# Tuning a minibinder against a VapC family toxin

The target is a VapC family toxin from a type II toxin-antitoxin system of Alphaproteobacteria. The binding site is mostly helical and combines hydrophobic patches with acidic and basic side chains.

Target sequence: MRYLLDTHTLVWWLLDDIRLSHKARAAIADADNEILASAVSAFEVTMKHRLGKWPEAQPICAGFIKLITNERFGLLSIQTLHALQAGRLAGEHKDPFDRLLAAQAIHEDLIIVSTGSVFDTFGVQRLW

Starting binder, 64 residues in three helices: NILIDKAVAYLRRVAQDPSPEGRRGTRNAIERIRRRLELYAKDEPEYVARVEALLAEHERRLAQ

Here is the predicted structure of the unmutated complex.
Amino acid sequence: MRYLLDTHTLVWWLLDDIRLSHKARAAIADADNEILASAVSAFEVTMKHRLGKWPEAQPICAGFIKLITNERFGLLSIQTLHALQAGRLAGEHKDPFDRLLAAQAIHEDLIIVSTGSVFDTFGVQRLW
Amino acid sequence: NILIDKAVAYLRRVAQDPSPEGRRGTRNAIERIRRRLELYAKDEPEYVARVEALLAEHERRLAQ
């Protein structure tokens, strides 16, 4: 299975946070699954940390690429097509990070690992 | 290193579950901690030795 982590799921995995569900943890830990972390999450986590909104993410911000590589996750770039689709998604949800992640999941045929039910409304298959 | 410390705390929690899922989680946590030791702690041999001793204890419990 090919999974895209939303930003909170990625951070909770990297911090071994209890908020990560059993189902999400099992899917991420399974070596047969391909796990992707998005450049969208790199932007979201570093921006929120800089603004003082996510202080516990400091060690992730300090070495994001090395940490993702150490987890053996794939790094997913943002393409123009992802950005175009994110702007076109139906619905009133305004969070650009969620919209970009949803667009990537749709365009790349990925299951998103997220507690956010908003991804259901974008038509993205979701694991939690 | 806080990422190693958090992974050790998770290891202690998951190791309390004797089920097949808990035992698999313990093995996975041990592997993750070793990768993080290599990434963050290769210049700290005494710290590495202390964490590796803890990991070896948990591996011994898994063999029981």
């Amino acid at each position: 299975m090919r999974y895209l982590l939303d930003t909170h799921t990625l951070v909770w995995w990297l911090l071994d946070d209890i908020r990560l569900s059993h189902k999400a943890r099992a899917a991420i830990a399974d070596a047969d699954n391909e796990i992707l972390a998005s450049a969208v999450s790199a932007f979201e986590v570093t921006m929120k940390h800089r603004l003082g909104k996510w202080p516990e993410a400091q060690p992730i911000c300090a070495g994001f690429i090395k940490l993702i590589t150490n987890e053996r996750f794939g790094l997913l770039s943002i393409q123009t097509l992802h950005a175009l689709q994110a702007g076109r998604l139906a619905g009133e949800h305004k969070d650009p990070f969620d919209r970009l992640l949803a667009a990537q999941a749709i365009h790349e045929d990925l299951i998103i690992v997220s507690t956010g039910s908003v991804f259901d409304t974008f038509g993205v298959q979701r694991l939690w | 290193n806080i990422l190693i410390d958090k992974a050790v705390a998770y290891l202690r929690r998951v190791a309390q579950d004797p089920s097949p899922e808990g035992r698999r989680g313990t093995r996975n946590a041990i592997e993750r901690i070793r990768r993080r030791l290599e990434l963050y702690a290769k210049d700290e041999p005494e710290y590495v030795a202390r964490v590796e001793a803890l990991l070896a204890e948990h591996e011994r419990r898994l063999a029981q």

On the binder's first helix, Ile2, Leu3 and Lys6 cover the target's Pro59, Leu67 and Leu15. On the second, Arg32, Arg35 and Arg36 face a polar region around the target's Asp16, Asn70 and Glu71.

All structures and binding effects here are computed, and none has been tested by experiment. Each variant is made from the best design so far, the incumbent, and compared with it.

## The charged center and its flanks

The first mutation is Arg32 to Lys. The arginine lies against the target's Trp13, hydrogen-bonds to its backbone and forms salt bridges with target Asp16 and Glu71, while sitting near the like-charged target Arg25. The variant is predicted to bind better and becomes the incumbent.

Lysine keeps the Trp13 and Asp16 contacts, the Glu71 bridge passes to binder Arg35, and binder Asn28 meets target Ala29. The smaller cation may ease repulsion and distribute the charge pairs better.

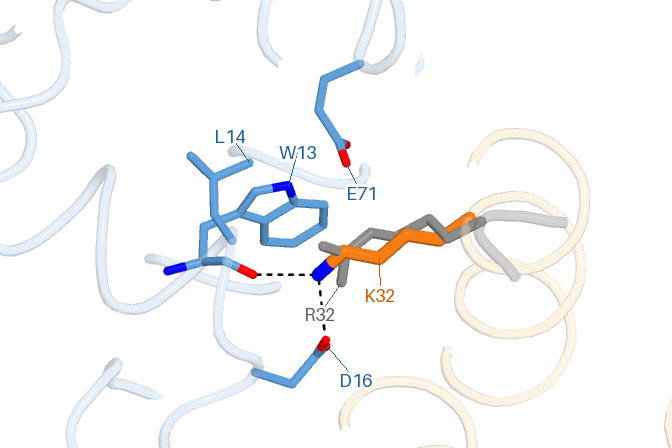
Arg32 to Lys, with the old side chain gray, the new one orange, and target Trp13, Leu14, Asp16 and Glu71 blue. The close-ups each come from a single predicted structure, whose polar contacts are dashed; the discussion ignores those that don't recur across predictions.

Next, Ile2 to Leu accompanies Leu39 to Phe. Ile2 touches target Pro59, and Leu39, on the second helix, rests against target Lys66, Leu67 and Asn70. The pair comes out far behind in the prediction. Leu2 still reaches Pro59, but Phe39 loses Leu67, suggesting that a flat ring fits here less well than leucine.

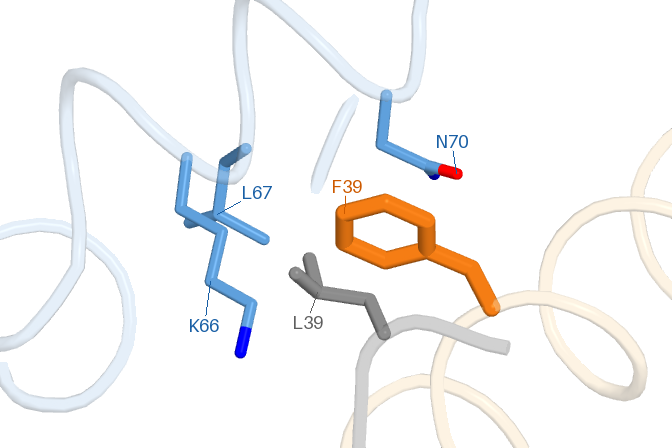
Leu39 to Phe beside target Lys66, Leu67 and Asn70.

Lys6 to Ile and Arg35 to Asn alter both contacting helices. Lys6 lies on target Leu15, while Arg35 bridges to target Glu71 and meets target Asn70 through packing and backbone hydrogen bonds. Predicted binding is much worse. The binder cannot be placed reliably, so new contacts are unknown, though asparagine cannot supply a salt bridge.

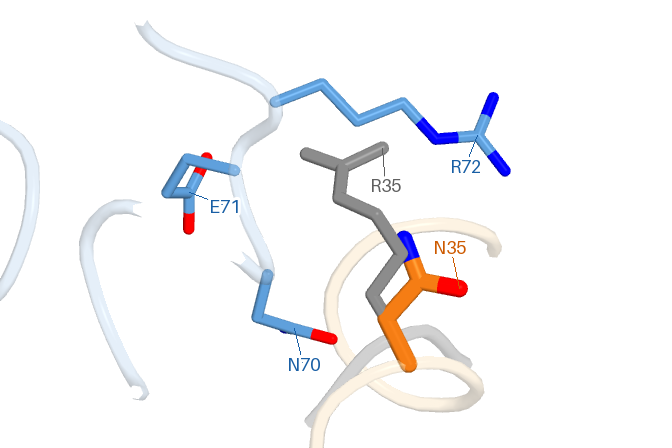
Arg35 to Asn with target Asn70, Glu71 and Arg72.

Lys6 to Met and Lys32 to Ile replace one lysine lying on target Leu15 and another holding target Trp13 and Asp16. Together they are predicted to impair binding greatly. No dependable binding position emerges. One plausible cause is that isoleucine's side chain has neither a charge nor a hydrogen-bond donor.

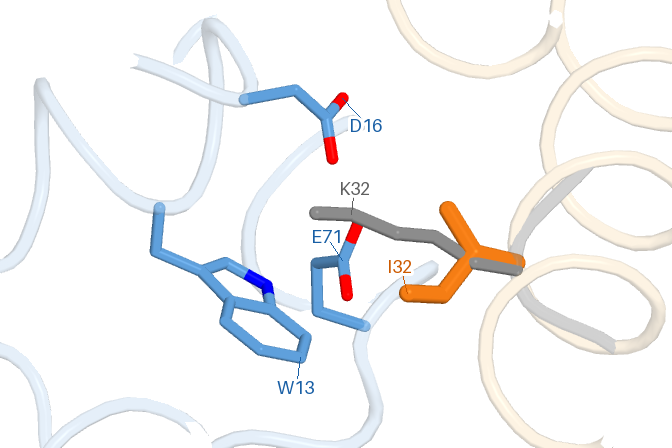
Lys32 to Ile, overlaid on the incumbent's pose, with target Trp13, Asp16 and Glu71.

Lys32 to Trp with Arg35 to Asp changes the partners of target Asp16 and Glu71, respectively. This variant falls far behind in the prediction, and its placement is uncertain. Removing two cations and adding an acid probably suits this acidic patch poorly.

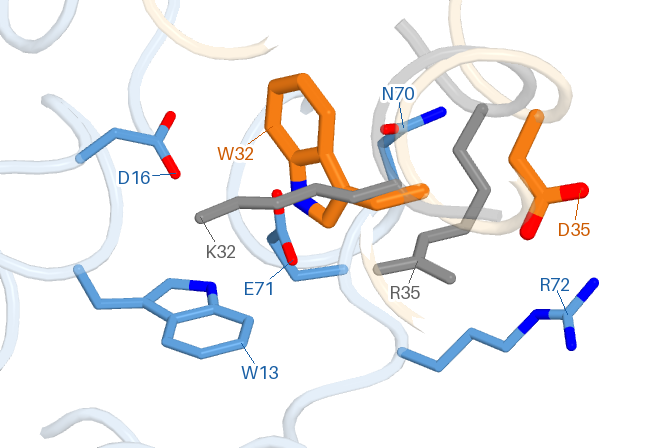
Lys32 to Trp and Arg35 to Asp, overlaid on the incumbent's pose, with target Trp13, Asp16, Asn70, Glu71 and Arg72.

Binder Arg13 to Lys is paired with Leu39 to Phe. Arg13 only grazes target Asp16 and Ile18, whereas Leu39 covers target Lys66, Leu67 and Asn70. The variant is predicted to bind much worse. Phe39 again loses Leu67, and binder Arg35 loses a backbone hydrogen bond to Asn70. The repetition casts suspicion on phenylalanine, although neither variant isolates it.

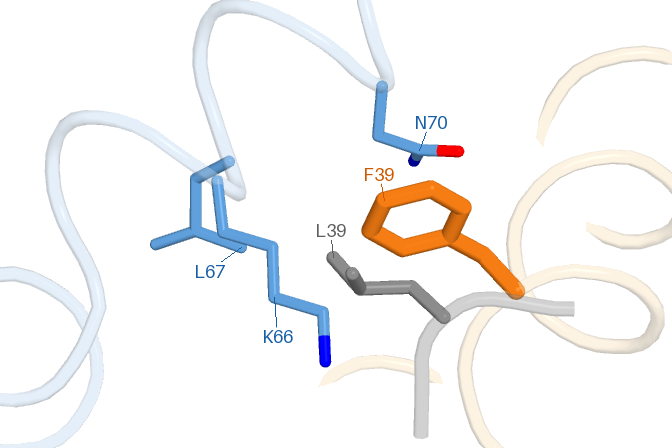
Leu39 to Phe against target Lys66, Leu67 and Asn70.

## Around the target's Asp16 and Glu71

Ala7 to His enlarges a first-helix residue that just brushes target Asp16. This mutation alone is predicted to impair binding severely. There is no trustworthy arrangement from which to read contacts, but the space beside the target's loop may be too tight for a ring.

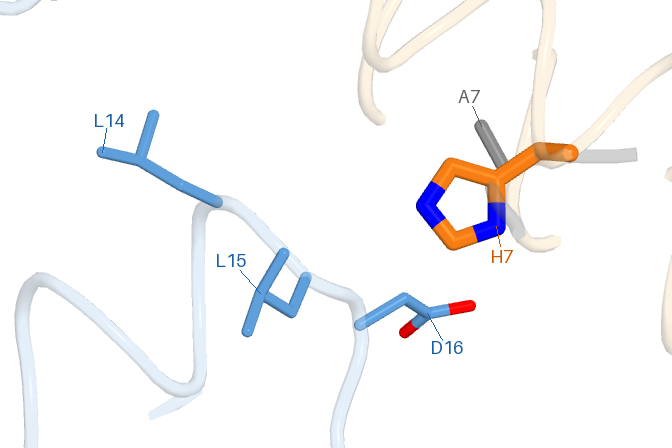
Ala7 to His near target Leu14, Leu15 and Asp16.

Ile2 to Val and Arg35 to Gln shorten the side chain on target Pro59 and the one engaging target Asn70 and Glu71. The variant comes out behind in the prediction. Val2 hardly reaches Pro59, Gln35 has no lasting partner, and binder Leu3 and Leu39 lose some packing. New contacts elsewhere, including with target Ile18 and His22, apparently fail to compensate.

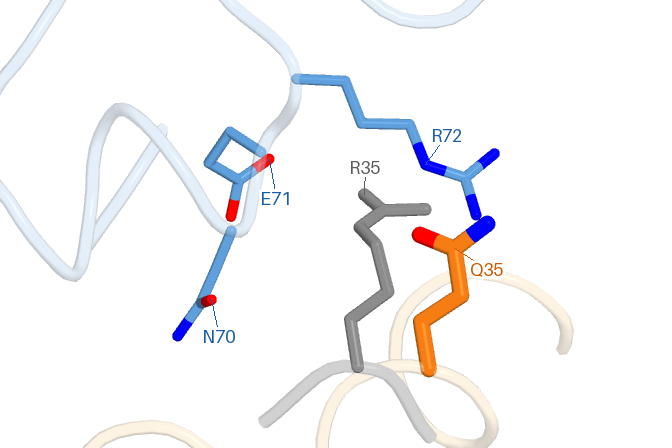
Arg35 to Gln beside target Asn70, Glu71 and Arg72.

Leu3 to Phe comes with Arg36 to Lys. Leu3 sits on target Pro59 and Leu67, and Arg36 bridges to target Asp16 and Glu71 while hydrogen-bonding to the backbone of target Leu14. The pair is predicted to bind far worse.

Phe3 adds target Leu15, but Lys36 loses Glu71. The binder shifts, its Arg35 loosens from target Asn70, and its Asn28 leaves target Ala29. The ring's bulk could be responsible, as could lysine's failure to span both acids.

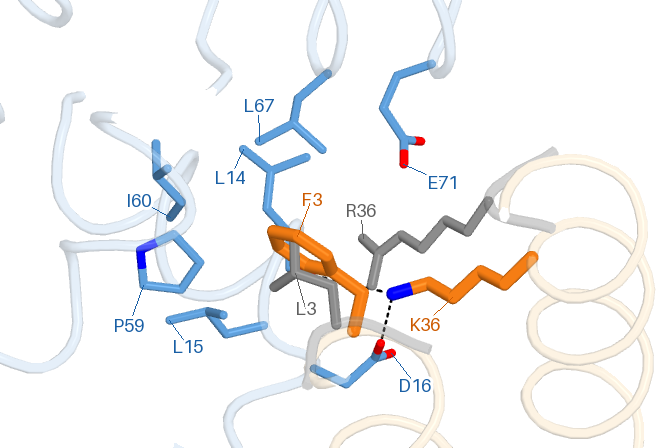
Leu3 to Phe and Arg36 to Lys among target Leu14, Leu15, Asp16, Pro59, Ile60, Leu67 and Glu71.

Lys32 to Arg restores the starting residue beside target Trp13 and Asp16, while Asp43 to Glu changes a second-helix position with no stable target contact. The combination is predicted to impair binding. Glu43 remains unengaged, and Arg32 regains target Glu71 as binder Arg35 loses it. This suggests that these arginines compete for the same acid.

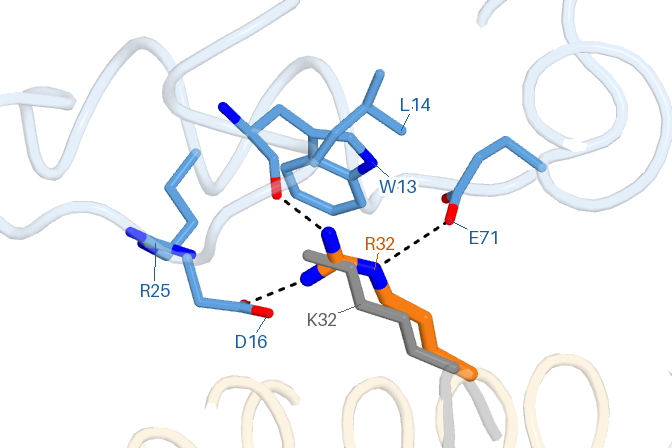
Lys32 to Arg with target Trp13, Leu14, Asp16, Arg25 and Glu71.

## The contact face and its surroundings

Glu31 to Ala and Glu46 to Ala remove acids from the second and third helices. Neither holds a consistent target contact in the incumbent. The variant comes out ahead in the prediction, and both mutations are carried forward.

The alanines gain no contacts, and binder Arg35 and Leu39 actually lose some with target Asn70 and Lys66, so contacts do not explain the gain. Reduced negative charge or alanine's preference for helices might contribute.

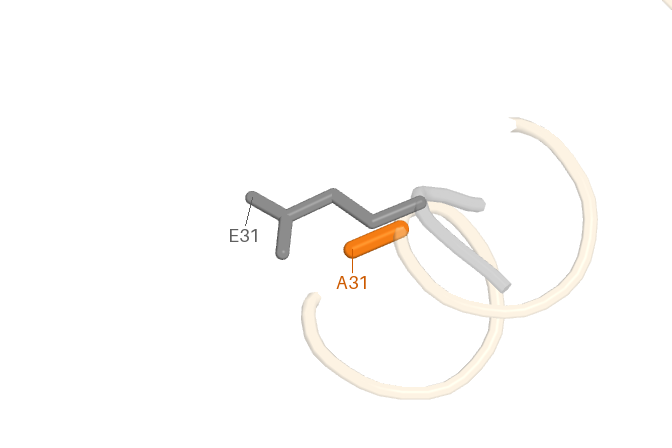
Glu31 to Ala, with no target residue near enough to draw.

Leu3 to Met and Lys32 to Val change the residue on target Pro59 and Leu67 and the one at target Trp13 and Asp16. Predicted binding is far worse, with no reliable docked position. Valine, like isoleucine, cannot replace lysine's salt bridge, though the more flexible methionine may share the blame.

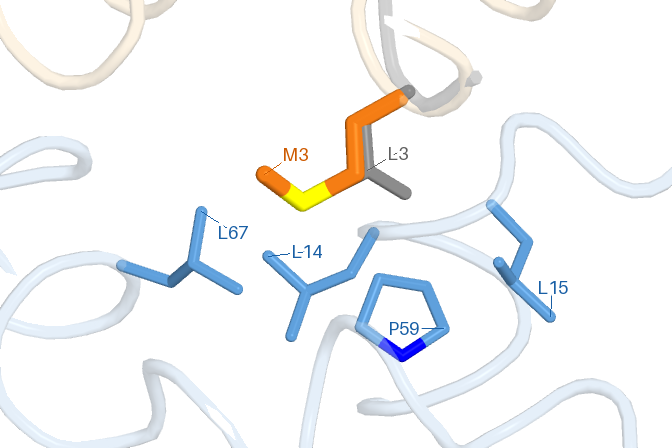
Leu3 to Met, overlaid on the incumbent's pose, with target Leu14, Leu15, Pro59 and Leu67.

Ile2 to Trp and Arg35 to Tyr introduce aromatic rings. Ile2 touches target Pro59, and Arg35 retains a backbone hydrogen bond to target Asn70 and its bridge to target Glu71. The variant lands far behind in the prediction.

Trp2 keeps Pro59 and Tyr35 hydrogen-bonds to Asn70's backbone, but the salt bridge disappears and binder Leu3 leaves target Pro59 and Leu67. Either loss could matter.

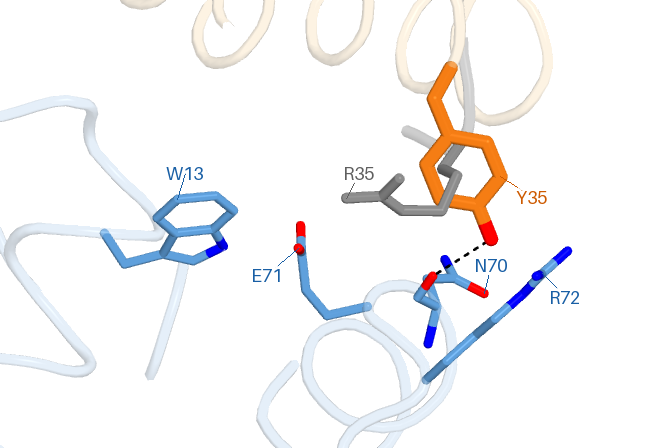
Arg35 to Tyr near target Trp13, Asn70, Glu71 and Arg72.

Ala9 to Gly and Arg61 to Ala, on the first and third helices, affect residues with no persistent target contact. They are predicted to impair binding. Neither replacement engages the target, and binder Arg35 and Leu39 even recover contacts, leaving the result unexplained at the interface. Glycine may destabilize the first helix.

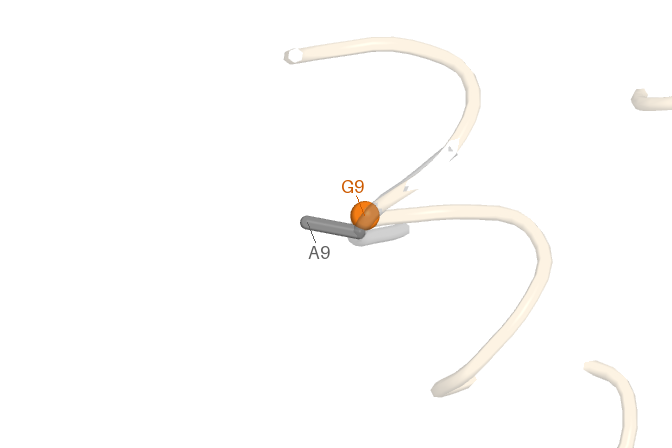
Ala9 to Gly, with no target residue within drawing range.

Arg35 to Thr changes only the residue linked to target Asn70 and Glu71. The variant is predicted to bind much worse. Thr35 holds neither partner and binder Leu3 slips off target Pro59, although binder Tyr40 gains a hydrogen bond to Asn70. This isolates the importance of position 35, probably reflecting arginine's reach and charge.

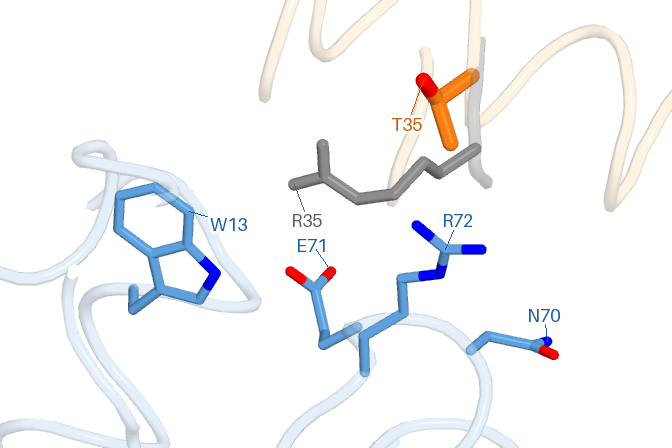
Arg35 to Thr with target Trp13, Asn70, Glu71 and Arg72.

## Beside the target's Asp16 and Arg25

Tyr10 to Arg is combined with Lys32 to Arg. Tyr10, on the first helix, lies against target Asp16 and Arg25 and hydrogen-bonds to the latter, while Lys32 holds target Trp13 and Asp16. The pair is predicted to impair binding sharply.

Both new arginines sit near Arg25, binder Arg35 again loses target Glu71, and binder Asn28 loses target Ala29. Repulsion plausibly compounds the competition for the acid.

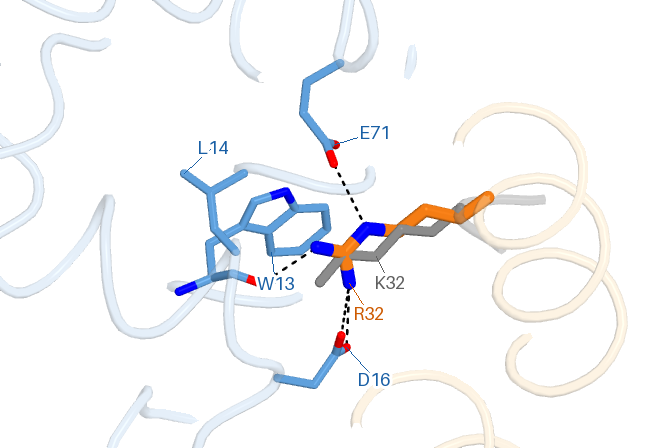
Lys32 to Arg beside target Trp13, Leu14, Asp16 and Glu71.

Tyr10 to His changes the same neighbor of target Asp16 and Arg25, and Ala56 to Asp alters a third-helix residue with no regular target contact. The variant is predicted to bind better and becomes the incumbent.

His10 preserves the packing without the hydrogen bond, and Asp56 finds no target partner. A smaller ring may fit more comfortably, but the contacts offer no clear explanation, and either mutation could be responsible.

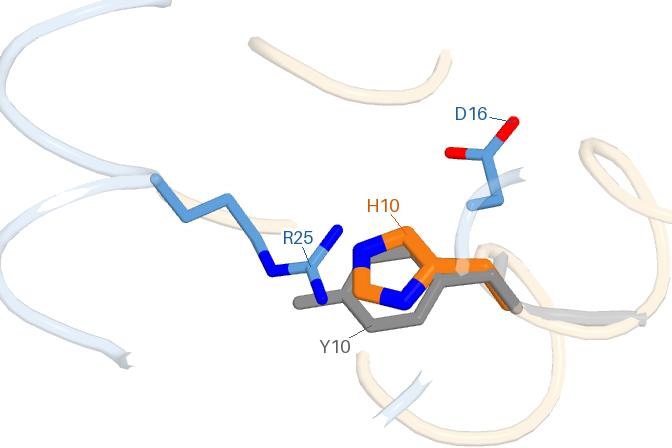
Tyr10 to His with target Asp16 and Arg25.

Ala7 to Arg and Arg36 to Tyr replace the alanine skimming target Asp16 and the arginine joining target Leu14, Asp16 and Glu71. The variant comes out far behind in the prediction, and its position on the target is unresolved. Crowding at position 7 and the loss of charge at position 36 are both plausible causes.

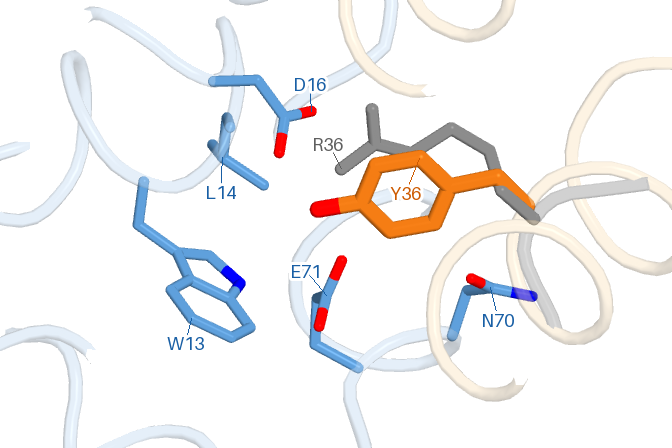
Arg36 to Tyr, overlaid on the incumbent's pose, with target Trp13, Leu14, Asp16, Asn70 and Glu71.

## The whole interface

The best design carries Tyr10 to His, Glu31 to Ala, Arg32 to Lys, Glu46 to Ala and Ala56 to Asp. It is predicted to bind far better than the start, and its interface is modeled with confidence.

Final sequence: NILIDKAVAHLRRVAQDPSPEGRRGTRNAIAKIRRRLELYAKDEPAYVARVEALLDEHERRLAQ

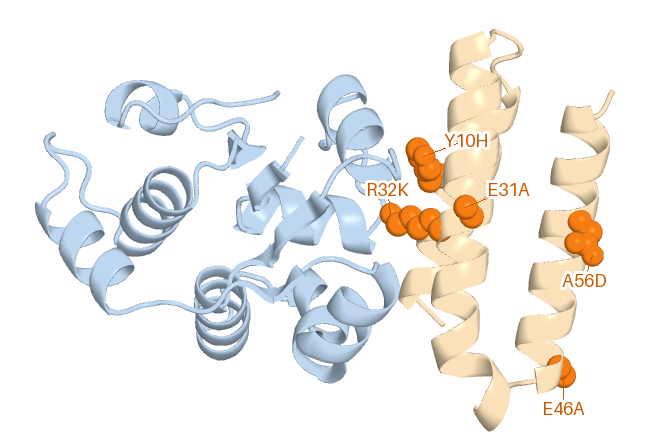
The final complex, with the target pale blue, the binder pale orange and side chains that differ from the start as orange spheres.

The predictions favor three cations with distinct jobs on the binder's second helix. Lys32 serves target Trp13 and Asp16, Arg35 engages target Asn70 and Glu71, and Arg36 spans both acids while bonding to the backbone of target Leu14. Single mutations support lysine over arginine at 32 and arginine over threonine at 35, whereas the case for Arg36 rests on paired changes.

Around this center, the favored binder keeps aliphatic Ile2 and Leu3 on the patch formed by target Pro59 and Leu67, Lys6 on target Leu15, Asn28 on target Ala29, and Leu39 on target Asn70. It has a small alanine at 7 and a largely neutral ring at 10, beside target Arg25.

The predictions argue against uncharged or acidic replacements for the central cations, and against bulk at position 7. More tentatively, because these mutations came in pairs, they disfavor aromatic rings at 2, 3 and 39, glycine within the first helix, and added positive charge near the target's Arg25.